Interviewer: The target is a LexA family protein from Bacillota.

Target sequence: MIDGKTDNKRCVLSGARPSVQTKRIEKINPAFINTGICGVIPCGTPTEQNELIEEYVPLPVALFGEGDFFILRASGESMIDAGIHDGDLVVIRRDIEPRVGDIVAALVDNHESTLKTLYRDPEGKCVILHPENSTMDDIRVKDCVIQGVAVNVIKSLKRH

Starting binder: QKIKLSKKEQNSFIISVLILINFAEEYIENGKAKEFLEIFEEYFEYFIQMFELIDEDSPEFLEVKEAFEEARERLLQ

A model of the two together, with the target as the first chain:
Amino acid sequence: MIDGKTDNKRCVLSGARPSVQTKRIEKINPAFINTGICGVIPCGTPTEQNELIEEYVPLPVALFGEGDFFILRASGESMIDAGIHDGDLVVIRRDIEPRVGDIVAALVDNHESTLKTLYRDPEGKCVILHPENSTMDDIRVKDCVIQGVAVNVIKSLKRH
Amino acid sequence: QKIKLSKKEQNSFIISVLILINFAEEYIENGKAKEFLEIFEEYFEYFIQMFELIDEDSPEFLEVKEAFEEARERLLQ
Repeated sequence: MIDGKTDNKRCVLSGARPSVQTKRIEKINPAFINTGICGVIPCGTPTEQNELIEEYVPLPVALFGEGDFFILRASGESMIDAGIHDGDLVVIRRDIEPRVGDIVAALVDNHESTLKTLYRDPEGKCVILHPENSTMDDIRVKDCVIQGVAVNVIKSLKRH
Repeated sequence: QKIKLSKKEQNSFIISVLILINFAEEYIENGKAKEFLEIFEEYFEYFIQMFELIDEDSPEFLEVKEAFEEARERLLQ
């Protein structure tokens, strides 16, 4: 494990709550996981965490498998060289171990979630959160909470 | 029988369709359209039925419906 640690008090953002579309199809019923979208990874009680969820989206199980997911709405330009742009939806998986080179959702200092590529200081003294944007500097911290690993980016239809 | 979606339900549905479209386009670009159809036909049939049931005509909804239909045509080529 890279010096970031998995928080034992994980945010419970994905759930089994069916969407309207999954409840209304009696003949065809493919499997979905109802997954929360949040702009900030919530910390705190389950009630406080639910208040930060913008909406729920059913994720096809056949595409993502069974797992513990949430969706982060990307903000800003720190990951543009990795193809993640402002407003993109990033699917985060919480139940796998992050590795060097992964894009992660990380909590730094004031509990704000950020998307960065994960590296480790050669001397092992800090975690390096690397923006995929050549105009921005690495963030070096002694520790941080790694909320999960980015496993997919969902692009909107608007391209202009 | 048509159904009407709340704004949140419409957003949730649109994003769910976009997810399937995004993966379909990736498989098509990699020459794997037949594999995608074999695995995900149930999801396409589900969304086809939902598009017939949902009574919405907002520009975003119609744009996603068109994109979904285009992706399906490309998979069948």

All structures and outcomes here come from computation, not experiment.

What does N22→F, in the binder's first helix, do?

Designer: Predicted binding is essentially unchanged. N22 rests against target I154 and hydrogen-bonds to the backbone of K155. Phenylalanine cannot form that bond and only grazes target V153, so the bond seems dispensable here. N22 stays.

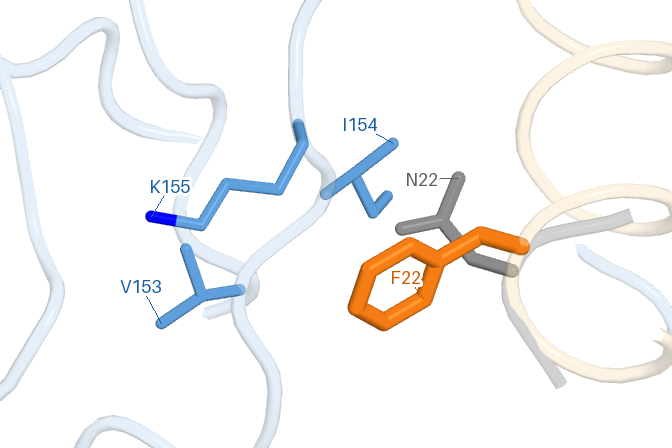
N22→F beside target V153, I154 and K155, with the old side chain gray, the new one orange and target residues blue. The close-ups each come from a single predicted structure, whose polar contacts are dashed; the text counts only contacts that most of the models share.

Interviewer: And Q49→M, in the second helix?

Designer: It makes little difference to predicted binding and is set aside. Q49 lies against target I28, while methionine, though more hydrophobic, merely brushes I25 and I28.

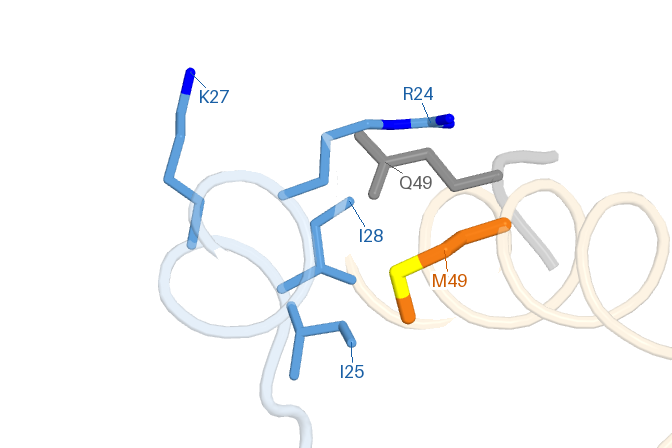
Q49→M near target I25 and I28.

Interviewer: What about S12→N with Y46→S?

Designer: The pair is predicted to impair binding severely. S12, in the first helix, hydrogen-bonds to the target backbone at Y56, and Y46, in the second, meets target Q21, P30 and F32. Crowding at 12 or losing the ring at 46 could be responsible, but the variant cannot be placed reliably.

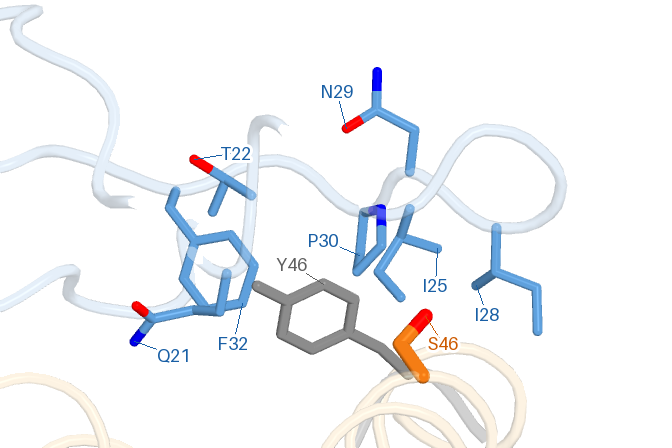
Y46→S, overlaid on the earlier pose, with target Q21, P30 and F32.

Interviewer: How do I15→Q and L20→V fare in the first helix?

Designer: They impair predicted binding. I15 sits against target V57 and L89, and polar glutamine keeps only V57. Position 20 trades a faint contact with target L63 for one with P60, while binder N22 and V64 lose their packing. A poorer hydrophobic fit is plausible, though neither substitution can be singled out.

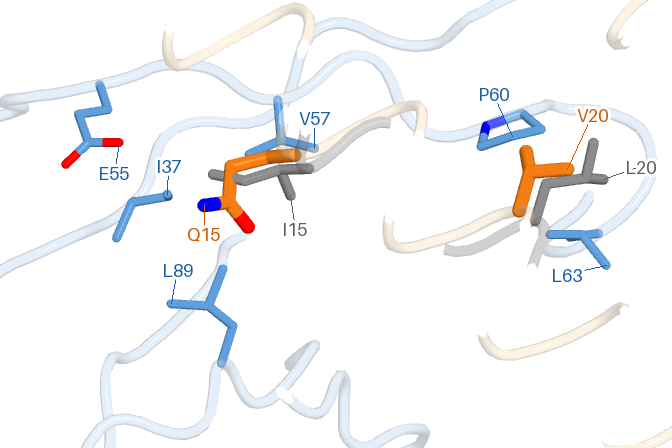
I15→Q and L20→V among target V57, P60, L63 and L89.

Interviewer: The next step combines N11→E and Y43→K.

Designer: Binding is expected to be greatly impaired, and no dependable pose emerges. Y43, in the second helix, nestles among target P30, A31, F32, P60 and A62, hydrogen-bonding to the backbone of A31, V61 and A62. Lysine probably cannot replace that ring and hydroxyl. N11 skims target E55, so glutamate might also bring charge repulsion.

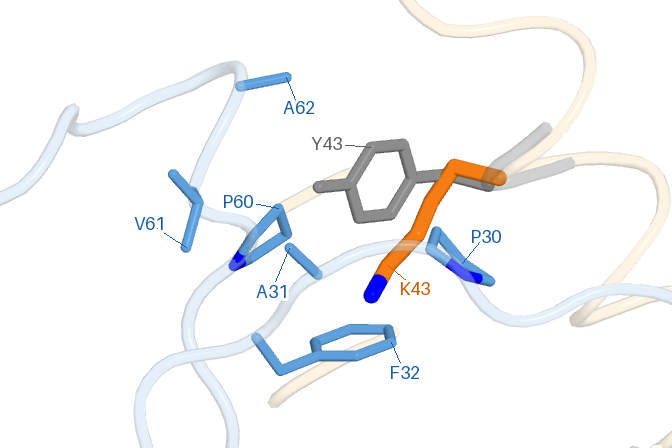
Y43→K, overlaid on the earlier pose, with target F32, P60 and A62.

Interviewer: What happens with Q49→I and M50→D?

Designer: These are predicted to impair binding. Position 49 loses target I28, and position 50 has no stable contact before or after. The binder shifts: its F40 leaves target A62 and L63, its F36 and I39 meet L63 instead, and its Y43 loses target P30. The cost may lie in that rearrangement.

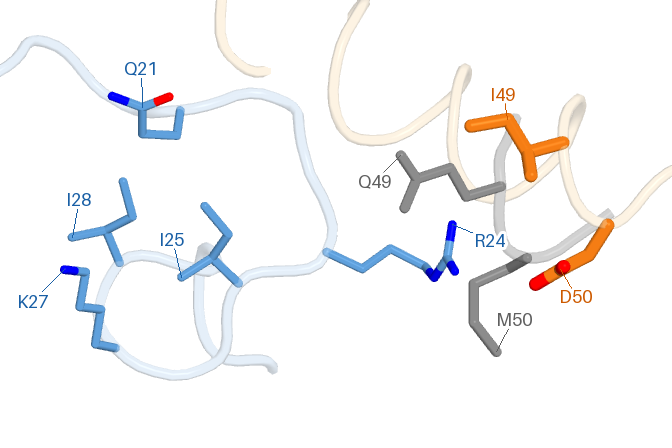
Q49→I and M50→D with target I25, K27 and I28.

Interviewer: And Y43→D alone?

Designer: Modelled binding is impaired, and the pose is uncertain. Short, charged aspartate presumably cannot fill the space between target F32 and P60 or reach the backbone groups that tyrosine bonds to.

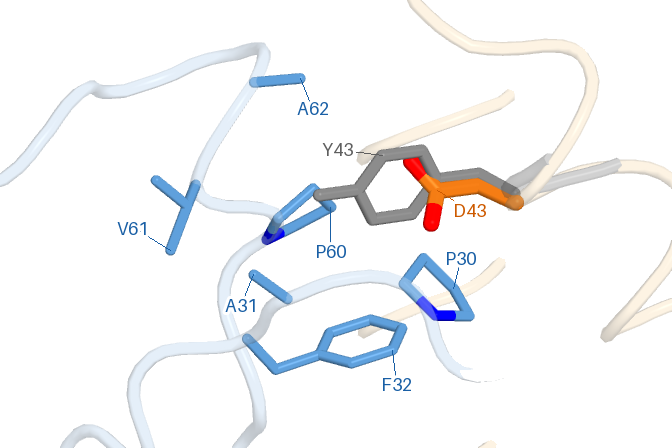
Y43→D, overlaid on the earlier pose, with target A31, F32 and P60.

Interviewer: What comes of L20→M with P59→K?

Designer: They are predicted to improve binding greatly, and both enter the working design. L20 grazes target L63, while longer, flexible methionine lightly touches P60 too. Binder position 59, in the third helix, has no lasting target contact either way. Binder I15 gains target I154, though N22 and E63 lose packing. Methionine may suit this hydrophobic patch, or removing proline may help the helix, but these small contact changes hardly explain so large a gain.

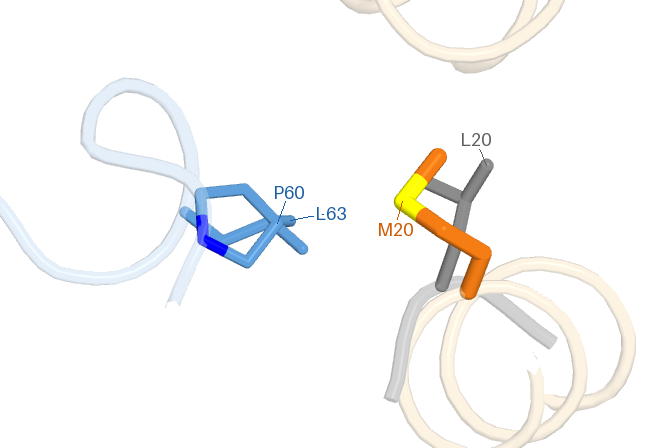
L20→M beside target P60 and L63.

Interviewer: How about I3→R and L53→R?

Designer: Predicted binding improves, so both are carried forward. Position 3 is in a loop and 53 in the second helix, and neither engages the target steadily, before or after. Binder N22 gains packing against target K155, but the contacts leave the cause unclear.

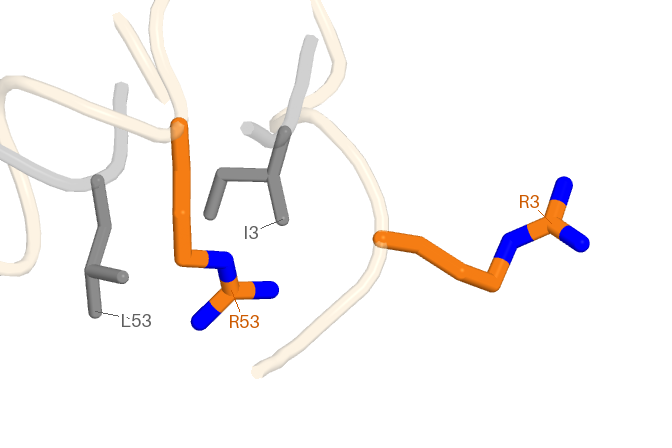
I3→R and L53→R, with the old binder overlaid on the new pose and no target residue close enough to draw.

Interviewer: What do E42→I and Y43→W do?

Designer: They sharply impair computed binding. Tryptophan keeps target P30 and F32 but loses P60, A62 and tyrosine's backbone hydrogen bonds. Position 42 goes from brushing target P30 and A62 to lying against I28. The pose moves, and binder S16 loses its bond to target P58. An aromatic ring alone may be insufficient at 43, though I42 could share the blame.

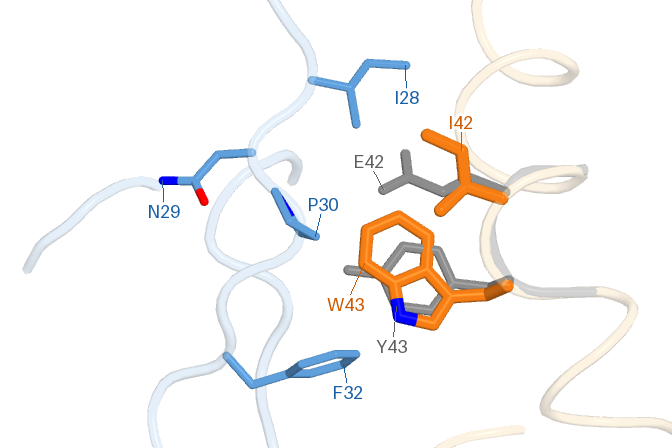
Y43→W and E42→I near target I28, P30 and F32, with the old binder overlaid on the new pose.

Interviewer: And Q10→L with N22→Q?

Designer: This step is predicted to impair binding. Position 10, in the first helix, makes no steady contact in either form. Glutamine at 22 keeps the backbone bond to target K155 and adds one to V153, but stops packing against K155, and binder V64 and A67 lose target L157. The lost packing may outweigh the extra bond.

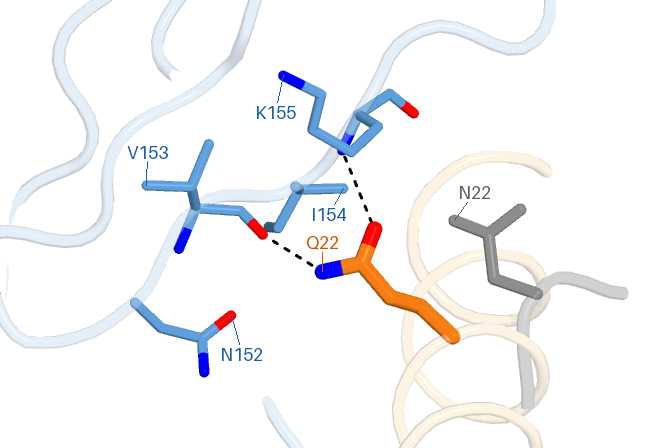
N22→Q beside target V153, I154 and K155.

Interviewer: What about S16→V and E42→F?

Designer: Predicted binding holds level, and neither is kept. Valine, in the first helix, still touches target P58 but lacks serine's hydroxyl for bonding to its backbone. F42 only skims target A31, in place of P30 and A62. The bond may be expendable, or its loss offset.

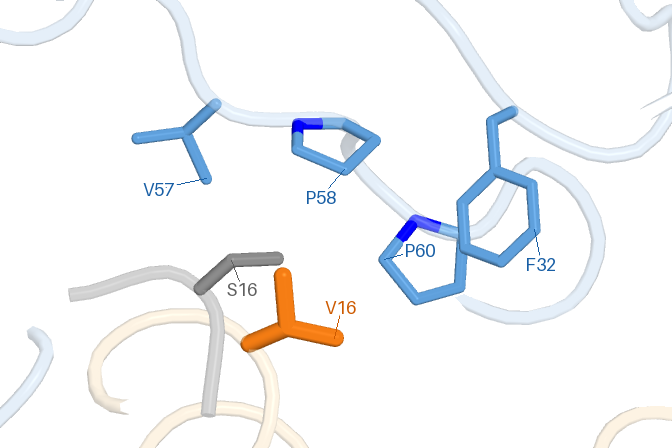
S16→V near target F32, P58 and P60.

Interviewer: Suppose N22→Q comes with I19→A.

Designer: No real change in binding is predicted, so the working design stands. Alanine, in the first helix, retains isoleucine's contacts with target F64 and I154. Q22 again bonds to target V153 and K155, and now leans on I154. Binder M20 gains target L63 while A67 loses L157, so gains and losses may cancel.

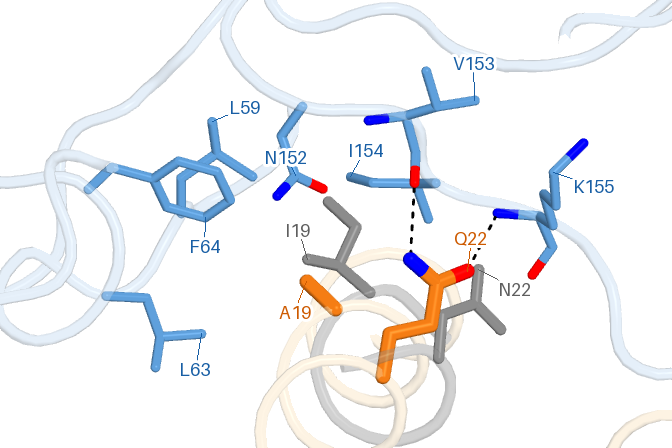
I19→A and N22→Q with target F64, V153, I154 and K155.

Interviewer: How does S16→L with F23→W turn out?

Designer: It leaves modelled binding about the same and is not adopted. Leucine gives up the backbone bond but reaches target F32 and P60 as well as P58. F23, in the first helix, contacts target L63, F64 and N152, and tryptophan keeps L63 and F64. Another aromatic seems tolerable there, at least in this pairing.

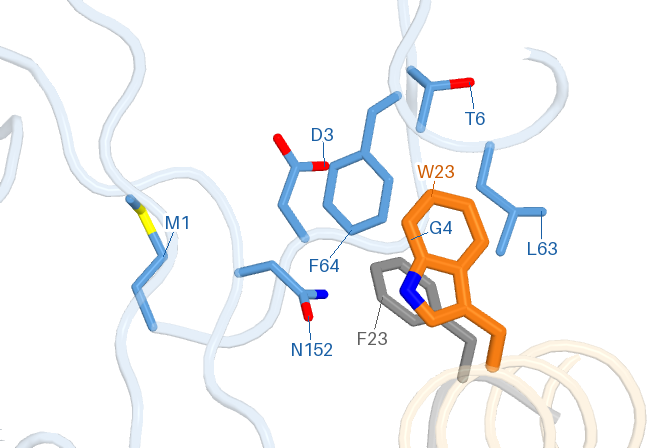
F23→W beside target L63, F64 and N152.

Interviewer: And F23→L by itself?

Designer: That is predicted to impair binding heavily. Leucine also keeps target L63 and F64 and loses N152, so that loss alone is an unlikely explanation. Nearby packing rearranges, with binder I15 exchanging target L89 for I37. The site probably prefers a broad aromatic face.

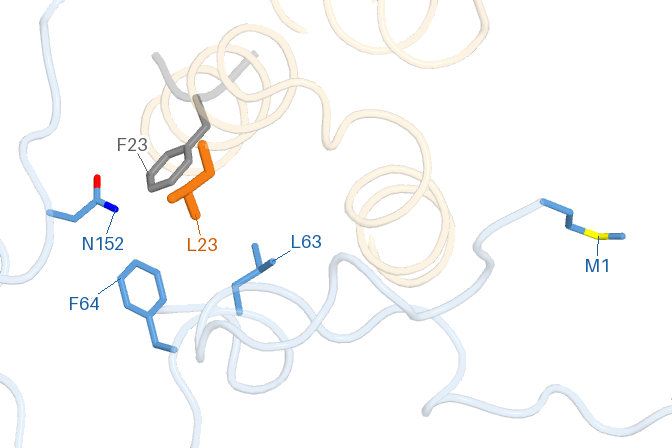
F23→L beside target L63, F64 and N152.

Interviewer: What does S12→K do?

Designer: Expected binding is strongly impaired. Lysine lies against target Y56 without serine's backbone hydrogen bond, and binder S16 loses its packing with target P58. A long side chain may hold the helix away from this target strand.

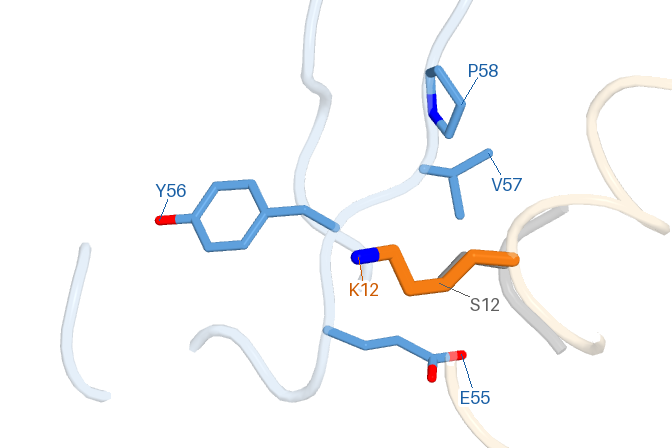
S12→K near target Y56 and P58.

Interviewer: And S12→G?

Designer: Glycine is predicted to improve binding and joins the working design. It too gives up the bond to target Y56, lightly touching E55 through P58 instead. Binder N11 now packs against and hydrogen-bonds to target E55, and M20 gains target L63, although N22 loses packing with K155. Taken with lysine, this suggests that small size matters more here than serine's bond.

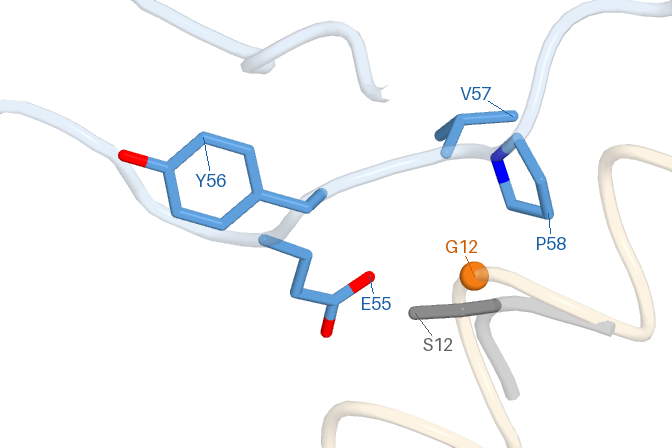
S12→G along target E55, Y56, V57 and P58.

Interviewer: Which design is best overall?

Designer: The one carrying I3→R, S12→G, L20→M, L53→R and P59→K, with predicted binding greatly improved over the start.

Its sequence: QKRKLSKKEQNGFIISVLIMINFAEEYIENGKAKEFLEIFEEYFEYFIQMFERIDEDSKEFLEVKEAFEEARERLLQ

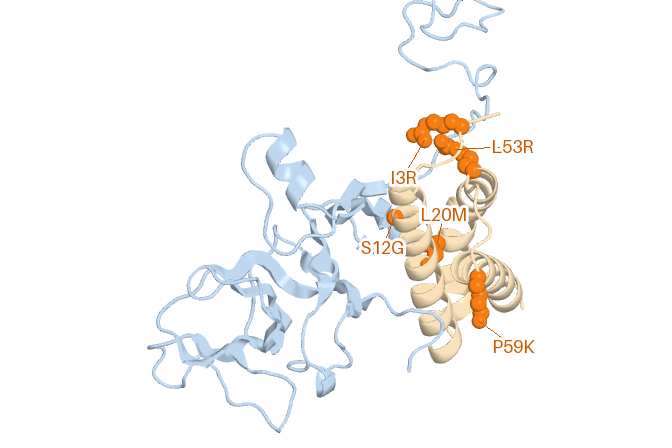
The final complex, with the target pale blue, the binder pale orange and side chains that differ from the start as orange spheres.

Interviewer: What does this target want from a binder?

Designer: The predictions favor a first helix lying close to the target's strands, with tiny glycine at 12 and polar N11 meeting target E55. They favor hydrophobic I15 against target V57, L89 and I154, M20 against P60 and L63, and an aromatic at 23 against L63 and F64, though the evidence for 15 and 20 comes from paired substitutions.

In the second helix, they favor tyrosine at 43, offering both a ring and backbone hydrogen bonds, and probably Y46 against target P30 and F32. Binder L18, I21, V64 and A67 gather around target L157. Positions 16, 22 and 49 tolerate some change, and the positive charges at 3, 53 and 59 accompany gains without steady contact.

The predictions argue against a long side chain at 12, leucine at 23, replacing Y43, or giving up hydrophobic packing for an extra hydrogen bond.